Target, a lipocalin family protein from Flavobacteriaceae: MRKTFTYFFALFFLFISCSTDSETPEENPEDTVSLIGTWYFILYLDDEGEEPATECDGKDYLTFKEDGSFDYGYHYIVGQECENTGGNQTGAWSYITDKVIELDYGNNDTYEVPFSIEDNVLTLTLDEGEGEYQEKYEKEE

Starting binder, a nanobody (VHH) numbered sequentially rather than by an antibody scheme: QVQLVESGGGLVQAGGSLRLSCAASGFLPGVRKMAWYRQAPGKEREWVAAIIVGSGRTKYADSVKGRFTISRDNAKNTVYLQMNSLKPEDTAVYYCYVATLRRYWGQGTQVTVSA

This is the structural model for those sequences.
């Protein structure tokens, strides 16, 4: 027969910080990637399949800024060199909805572009009457 | 500002050939896709051919497969449409199209194929 009485004094249990506050409203931060920043071209997709960026056109970029401007640049092989021959270009952008942006090049030259962001990948959906195609961009680290 | 200028249209007999050219009047900063469209009087504009700039992959409408060839030069300022074995139903205004996030249309060139 074991005669070990261990009196756990109430003082021992008084050290348990059991004063849990009333449940506060949960603040779950949305795990969303902002459109703001620089994105590099990675993929073209149409009804015939996917085409990865080449080494050269994979340097193509879009930079969306909080002031409502965006920068863009494109790269071509010229001779045997990859060149940003058009240089940096600038337009304006805004949200139309949480799923559609407007790109504005001035003089009523505006475009509504459906977009989505998933896992640091920006998808732009385009259609000029031949059917939908997509361009995908990856956010700069 | 950039303008697309088509050339090479005209009158040709059935079975003949034409080569259309489209040149940018300024530098196009970014070209992902180049294409040709056409519109006959009283009809909707229809897609004819496209080239994907990165891969060079080409696509054609069924009505022109095996007769038409789209190509571009290495400087990426010019796109071509070689049209062979032309038929009267190919008669249309042909439009050059260049796609980036900004879209550019040419003003068109007339192709007329006589029987």
């Amino acid at each position: 027969m074991r005669k070990t009485f261990t009196y756990f004094f109430a003082l021992f249990f008084l050290f348990i910080s059991c004063s849990t506050d009333s449940e506060t409203p949960e603040e779950n931060p949305e795990d969303t990637v902002s459109l703001i920043g620089t994105w590099y071209f990675i993929l073209y997709l149409d009804d015939e399949g996917e085409e990865p960026a080449t080494e050269c056109d994979g340097k193509d970029y879009l930079t969306f800024k909080e002031d409502g401007s965006f920068d863009y640049g494109y790269h071509y092989i010229v001779g045997q060199e990859c060149e940003n021959t058009g240089g940096n270009q600038t337009g304006a952008w805004s949200y139309i909805t949480d799923k559609v942006i407007e790109l504005d090049y001035g003089n009523n030259d505006t475009y509504e572009v459906p977009f989505s962001i998933e896992d640091n990948v920006l998808t732009l959906t385009l259609d000029e009457g031949e059917g939908e195609y997509q361009e995908k961009y990856e956010k700069e680290e | 500002q950039v303008q697309l200028v088509e050339s090479g249209g005209g009158l040709v007999q059935a079975g003949g050939s034409l080569r259309l050219s489209c040149a940018a009047s300024g530098f196009l900063p970014g070209v992902r896709k180049m294409a040709w469209y056409r519109q006959a009087p009283g009809k909707e504009r229809e897609w004819v051919a496209a080239i994907i700039v990165g891969s060079g992959r080409t696509k054609y409408a069924d009505s022109v497969k095996g007769r038409f060839t789209i190509s571009r030069d290495n400087a990426k300022n010019t796109v071509y449409l070689q049209m062979n074995s032309l038929k009267p139903e190919d008669t249309a205004v042909y439009y050059c199209y260049v796609a980036t996030l900004r879209r550019y249309w040419g003003q068109g060139t007339q192709v007329t194929v006589s029987a």

The site lay mostly on the target's strands and loops, and mixed acidic residues with tyrosines and leucines. In the starting binder, CDR1 Arg32 formed salt bridges with target Asp60 and Glu135, while CDR2 faced the target's acidic stretch from Asp46 to Glu51. CDR3 set Leu101 against target Leu62, Leu103, Leu124 and Leu126.

All structures and effects described here were predicted by a structural model and, though plausible, were not verified by experiment. Each variant was built on, and compared with, the best design so far, called the reference.

## Variant 1

It would seem that L28W/I52V/R103G left predicted affinity for the target lower. CDR3 Arg103 had formed a salt bridge with target Glu128 and held target Tyr111 through packing and a backbone hydrogen bond; glycine kept none of this. In CDR2, the shorter Val52 only grazed target Tyr44, and CDR1 Trp28 made as little contact with target Tyr76 as leucine had. Losing the arginine was a plausible cause, though no edit was tested alone.

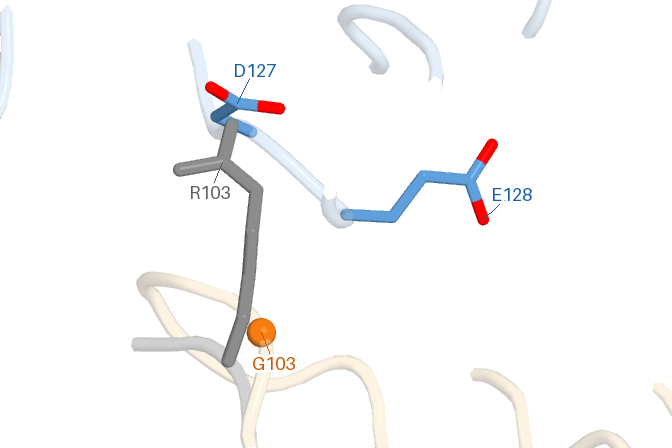
R103G near target Asp127 and Glu128, with the old binder overlaid on the new pose (old side chain gray, new orange, target residues blue). Here and below, any dashes link polar atoms that lie close in one sampled model; the text counts only contacts that most of the models share.

## Variant 2

F27L/R32G/R102D in the binder: likely a far poorer binder than the reference. The variant could not be placed reliably, so only the old contacts offered clues. In CDR1, Phe27 had rested on target Thr85 and Gly86, and Arg32 had paired with target Asp60 and Glu135. CDR3 Arg102 had paired with target Asp109. Removing two positive charges and adding a negative one probably suited this acidic surface poorly.

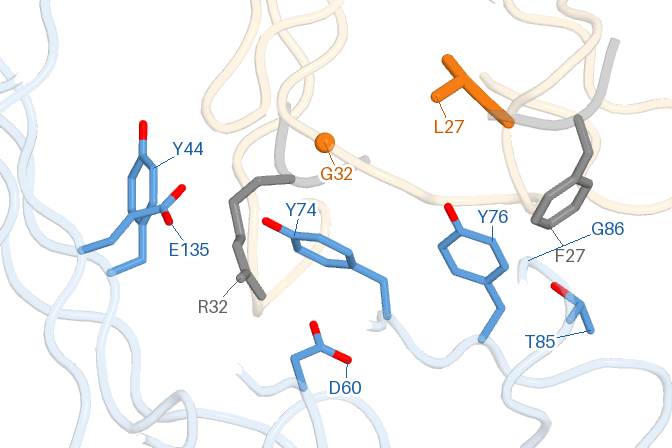
R32G and F27L overlaid on the earlier pose, with target Asp60, Thr85, Gly86 and Glu135.

## Variant 3

With R32N/Y97I/L101Y introduced, the binder's predicted affinity fell sharply, and its position on the target became uncertain. Asparagine could not supply the charge of CDR1 Arg32. In CDR3, Tyr97 had lain against target Glu128, and Leu101 among the target's leucines, where a larger, more polar tyrosine may have fitted badly.

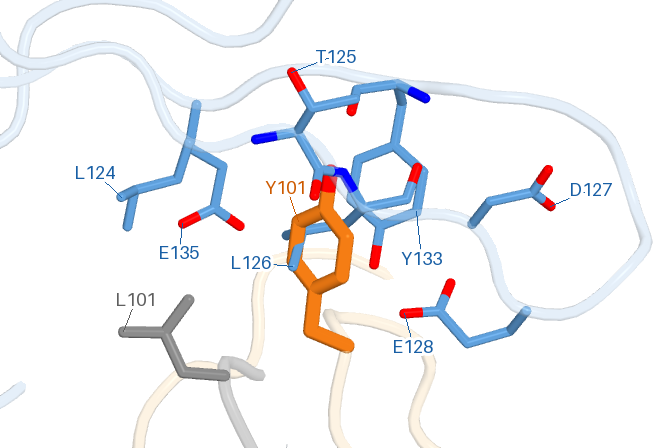
L101Y overlaid on the earlier pose, with target Leu124, Leu126 and Tyr133.

## Variant 4

When K33R/I52R/G54N was introduced, what we saw was tighter predicted binding. In CDR2, Arg52 kept the packing on target Tyr44 and added a salt bridge to target Glu51. Asn54 lay against target Thr54 and hydrogen-bonded to target Asp57, both of which glycine had scarcely reached. CDR1 Arg33 kept only the bridge to target Glu130, whereas lysine had also engaged target Glu128 and Tyr133. The new polar contacts of CDR2 may therefore have driven the gain. This variant became the reference.

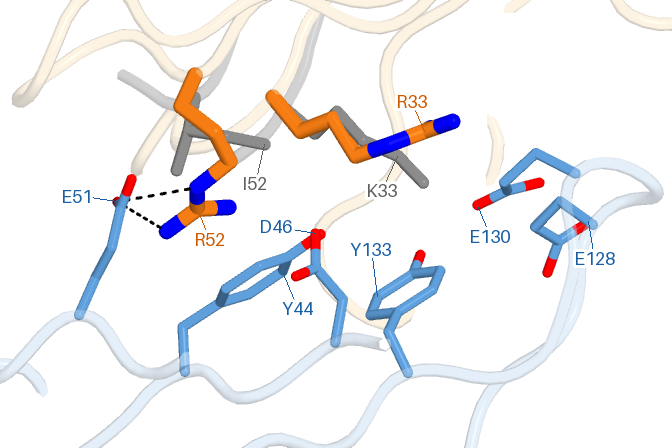
K33R and I52R with target Tyr44, Glu51, Glu128 and Glu130.

## Variant 5

In comparison to the reference, the binder carrying R32D/R103F showed a predicted loss of affinity. Asp32 gave up the CDR1 salt bridges to target Asp60 and Glu135 and put a like charge beside the latter. CDR3 Phe103 packed against target Lys3, Phe5, Tyr111 and Glu128, but could not pair with the glutamate. The added packing apparently did not make up for the poorer match of charges.

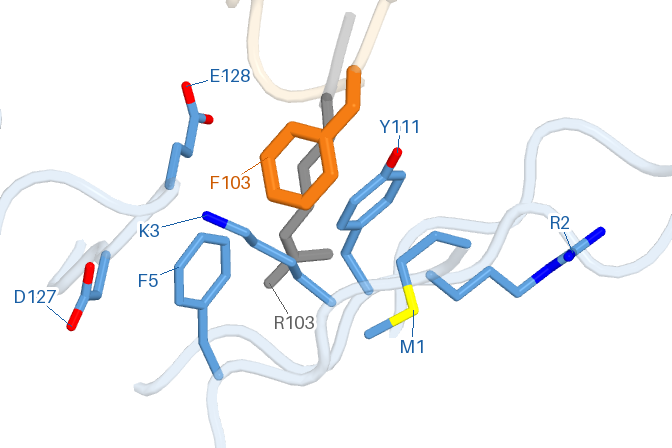
R103F with target Lys3, Phe5, Tyr111 and Glu128.

## Variant 6

It would seem that G30Q/R52Y lowered modelled affinity. CDR1 Gln30 settled against target Tyr74, which glycine had only brushed. CDR2 Tyr52 lay on target Tyr44 and Glu51 and hydrogen-bonded to target Asp46, but lost arginine's salt bridge to that glutamate. With contacts both gained and lost, the cause was unclear.

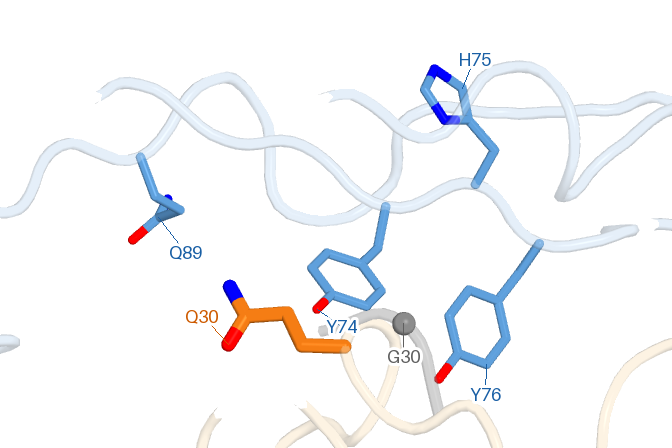
G30Q with target Tyr74, His75, Tyr76 and Gln89.

## Variant 7

F27L/R102W in the binder: likely a poorer binder than the reference. CDR1 Leu27 lost the hold that phenylalanine had on target Thr85 and Gly86. CDR3 Trp102 merely skimmed target Tyr105 and its surroundings, where arginine had packed and formed a salt bridge with target Asp109. Either loss could have mattered.

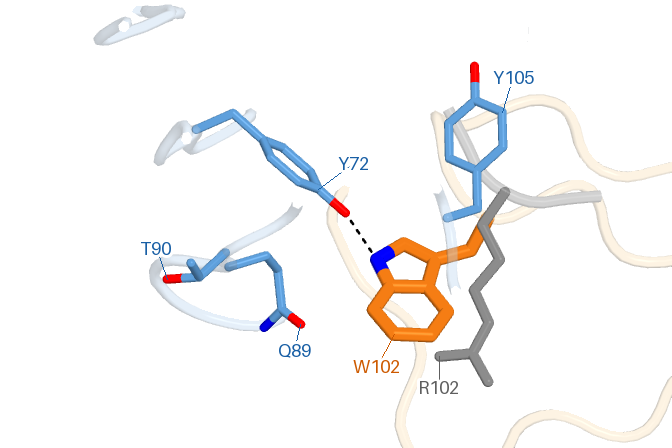
R102W near target Tyr72, Gln89, Thr90 and Tyr105, with the old binder overlaid on the new pose.

## Variant 8

With T100V/R103W introduced, computed affinity fell steeply. Both edits lay in CDR3. Val100 still touched target Tyr74 but lost the backbone hydrogen bond to it. Trp103 stayed against target Tyr111 and Glu128, gaining a backbone hydrogen bond to the former and losing the salt bridge to the latter. Binder Arg57 also lost its bridge to target Glu51. Fewer polar pairings may have contributed, though they did not fully explain so large a drop.

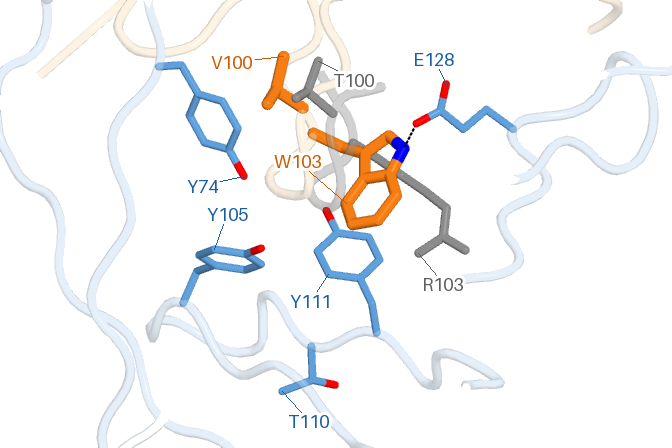
R103W and T100V with target Tyr74, Tyr111 and Glu128.

## Variant 9

When R52V/N54G was introduced, the prediction was looser binding. In CDR2, Val52 packed against target Tyr44 and Glu51 without a salt bridge, and Gly54 let go of target Thr54 and Asp57. Binder Arg33 was still present, which suggested that the CDR2 pair had contributed to the gain in variant 4.

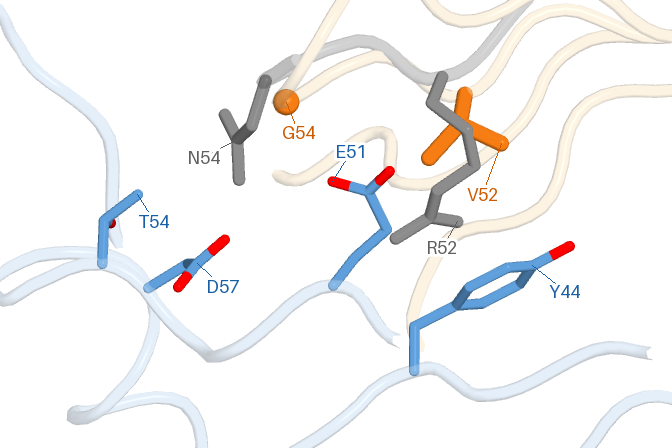
R52V and N54G with target Tyr44, Glu51, Thr54 and Asp57.

## Variant 10

Compared with the reference, the binder carrying A99G/T100N showed a predicted gain in affinity. In CDR3, Thr100 had engaged only target Tyr74, whereas Asn100 hydrogen-bonded to target Tyr74, Tyr133 and Glu135 and rested on target Leu126. An amide can both donate and accept hydrogen bonds, which probably suited this cluster. Binder Gly99, like the alanine before it, made almost no contact, but may have let the loop adjust. Both edits were carried forward.

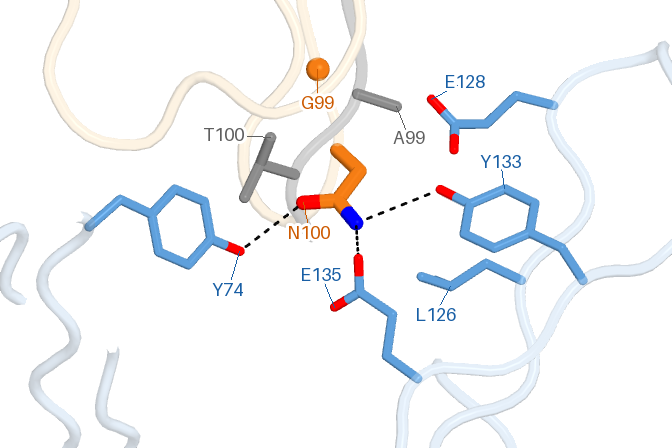
T100N and A99G with target Tyr74, Leu126, Glu128, Tyr133 and Glu135.

## Variant 11

It would seem that R32Y/S55F left predicted affinity far lower. CDR1 Tyr32 found no lasting contact, whereas arginine had bridged to target Asp60 and Glu135, packed against target Phe41 and Tyr74, and hydrogen-bonded to target Tyr137. CDR2 Phe55 traded serine's hydrogen bond to target Glu51 for packing on that residue and target Tyr44. The lost arginine network was probably the larger cost.

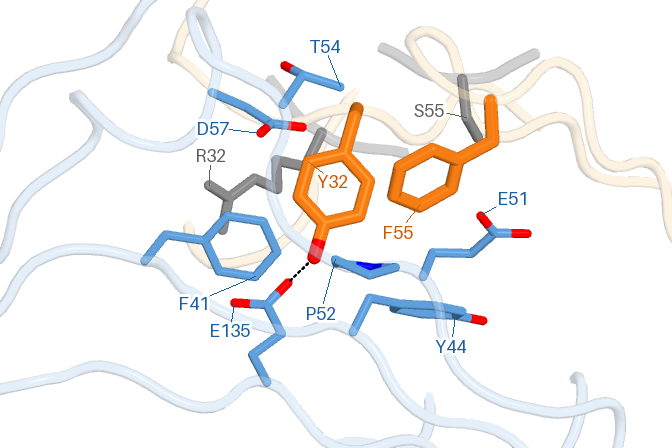
R32Y and S55F with target Phe41, Tyr44, Glu51 and Glu135.

## Variant 12

V31Q/R52L in the binder: expected to bind less well than the reference. CDR1 Gln31 lost the backbone hydrogen bond that valine had made to target Tyr76. CDR2 Leu52 stayed on target Tyr44 but, being uncharged, could not reproduce the bridges that arginine made to target Glu51 and Glu135 in this reference.

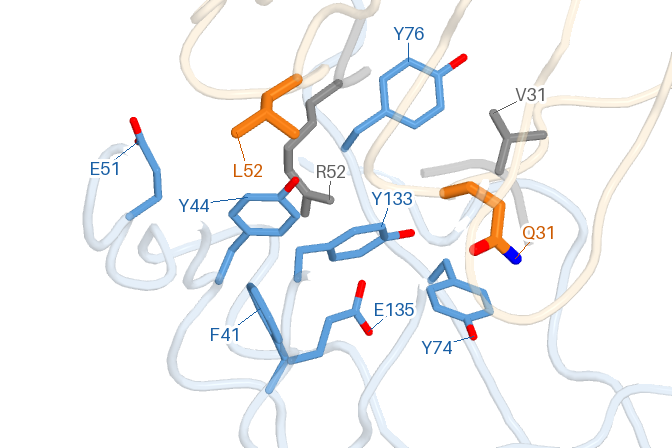
R52L and V31Q with target Tyr44, Glu51, Tyr76 and Glu135.

## Variant 13

With G99R/R103K introduced, modelled affinity fell. In CDR3, Arg99 gained packing on target Leu126 and a salt bridge to target Glu128, while Lys103 held target Tyr111 but left the glutamate. The binder also shifted, and its Arg32 lost packing on target Asp60 and Tyr74 and the hydrogen bond to target Tyr137. Making room for a long side chain in place of glycine may have cost more than the new bridge returned.

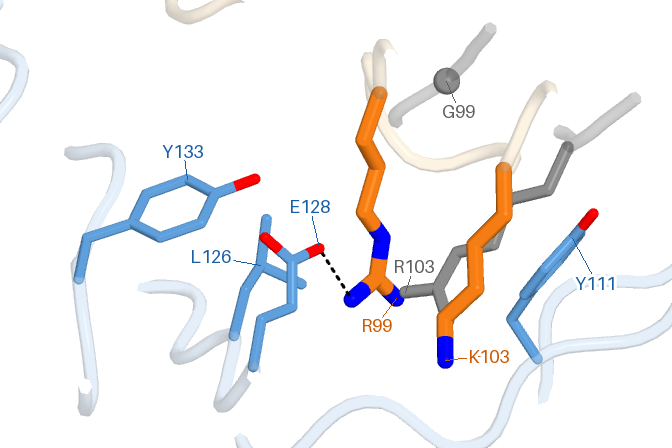
R103K and G99R with target Tyr111, Leu126, Glu128 and Tyr133.

## Variant 14

When L28I/N100H was introduced, what we saw was tighter computed binding. CDR3 His100 kept asparagine's hydrogen bonds to target Tyr74 and Glu135, though not to target Tyr133. It also packed against target Tyr72, Tyr74 and Glu135 and made a backbone hydrogen bond to target Gln89. A polar ring plausibly suited these aromatic surroundings. CDR1 position 28 had no stable contact before or after, although an indirect effect remained possible. This variant became the reference.

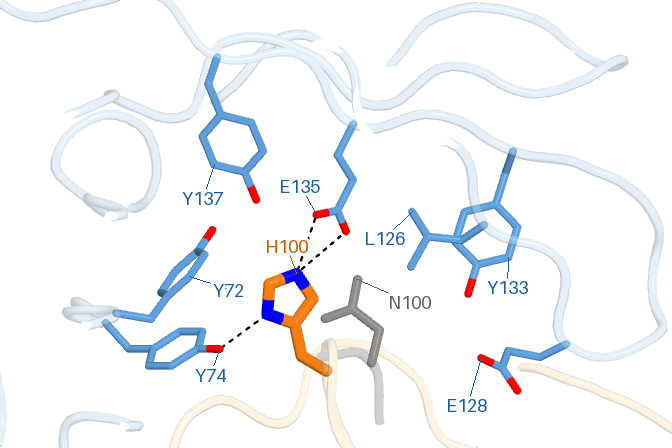
N100H with target Tyr72, Tyr74, Tyr133 and Glu135.

## Variant 15

In comparison to the reference, the binder carrying R52K/Y97E/R103K showed a predicted loss of affinity. CDR2 Lys52 hardly reached target Tyr44, on which arginine had rested. In CDR3, Glu97 replaced tyrosine's packing on target Glu128 with a nearby like charge, and framework Tyr37 lost its contacts with that residue. Binder Lys103 kept its salt bridge there, so repulsion at 97 and weaker packing at 52 seemed likelier causes.

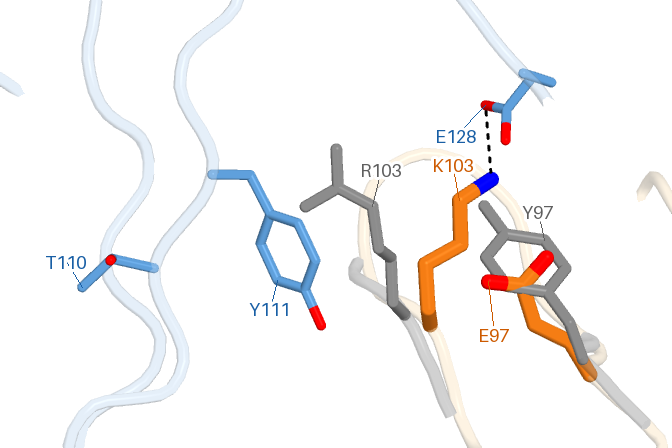
R103K and Y97E with target Thr110, Tyr111 and Glu128.

## Final design

The best design was variant 14, which carried L28I/K33R/I52R/G54N/A99G/T100H relative to the start. It was predicted to bind far better than the starting nanobody, and its interface was modelled with confidence.

Final binder: QVQLVESGGGLVQAGGSLRLSCAASGFIPGVRRMAWYRQAPGKEREWVAAIRVNSGRTKYADSVKGRFTISRDNAKNTVYLQMNSLKPEDTAVYYCYVGHLRRYWGQGTQVTVSA

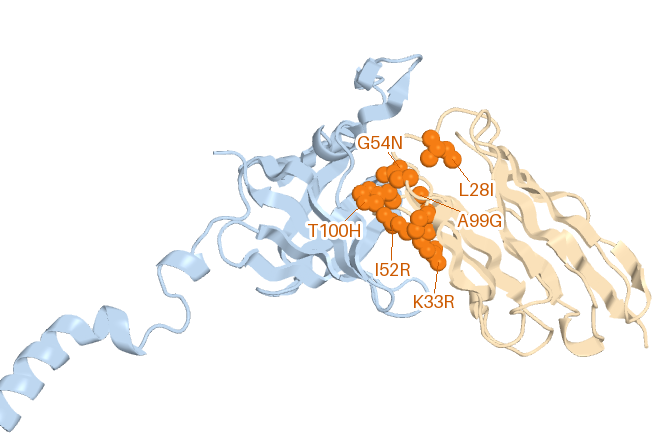
The whole final complex, with the target pale blue, the binder pale orange and side chains that differ from the start as orange spheres.

## What the target wants

The predictions favored a binder that met the target's acids with positive charge and its tyrosines with side chains able both to pack and to hydrogen-bond. Because edits always came in groups, preferences at single positions remained inferences.

In CDR1, the favored design had Arg32 at target Asp60, Arg33 at target Glu130 and an aromatic Phe27 near target Gly87. In CDR2, it had Arg52 lying on target Tyr44, with small polar Asn54 and Ser55 bonding to target Asp57 and Glu51. Binder Arg57 and Lys59, never edited, paired with target Asp46 and Asp47. In CDR3, the predictions favored Tyr97 against target Glu128, a small residue at 99, His100 among target Tyr72, Tyr74 and Glu135, and Leu101 on the target's leucine patch. Binder Arg102 and Arg103 paired with target Asp109 and Glu128.

The predictions disfavored replacing binder Arg32, placing acidic side chains near target Asp109, Glu128 or Glu135, and trading salt bridges or hydrogen bonds for hydrophobic bulk.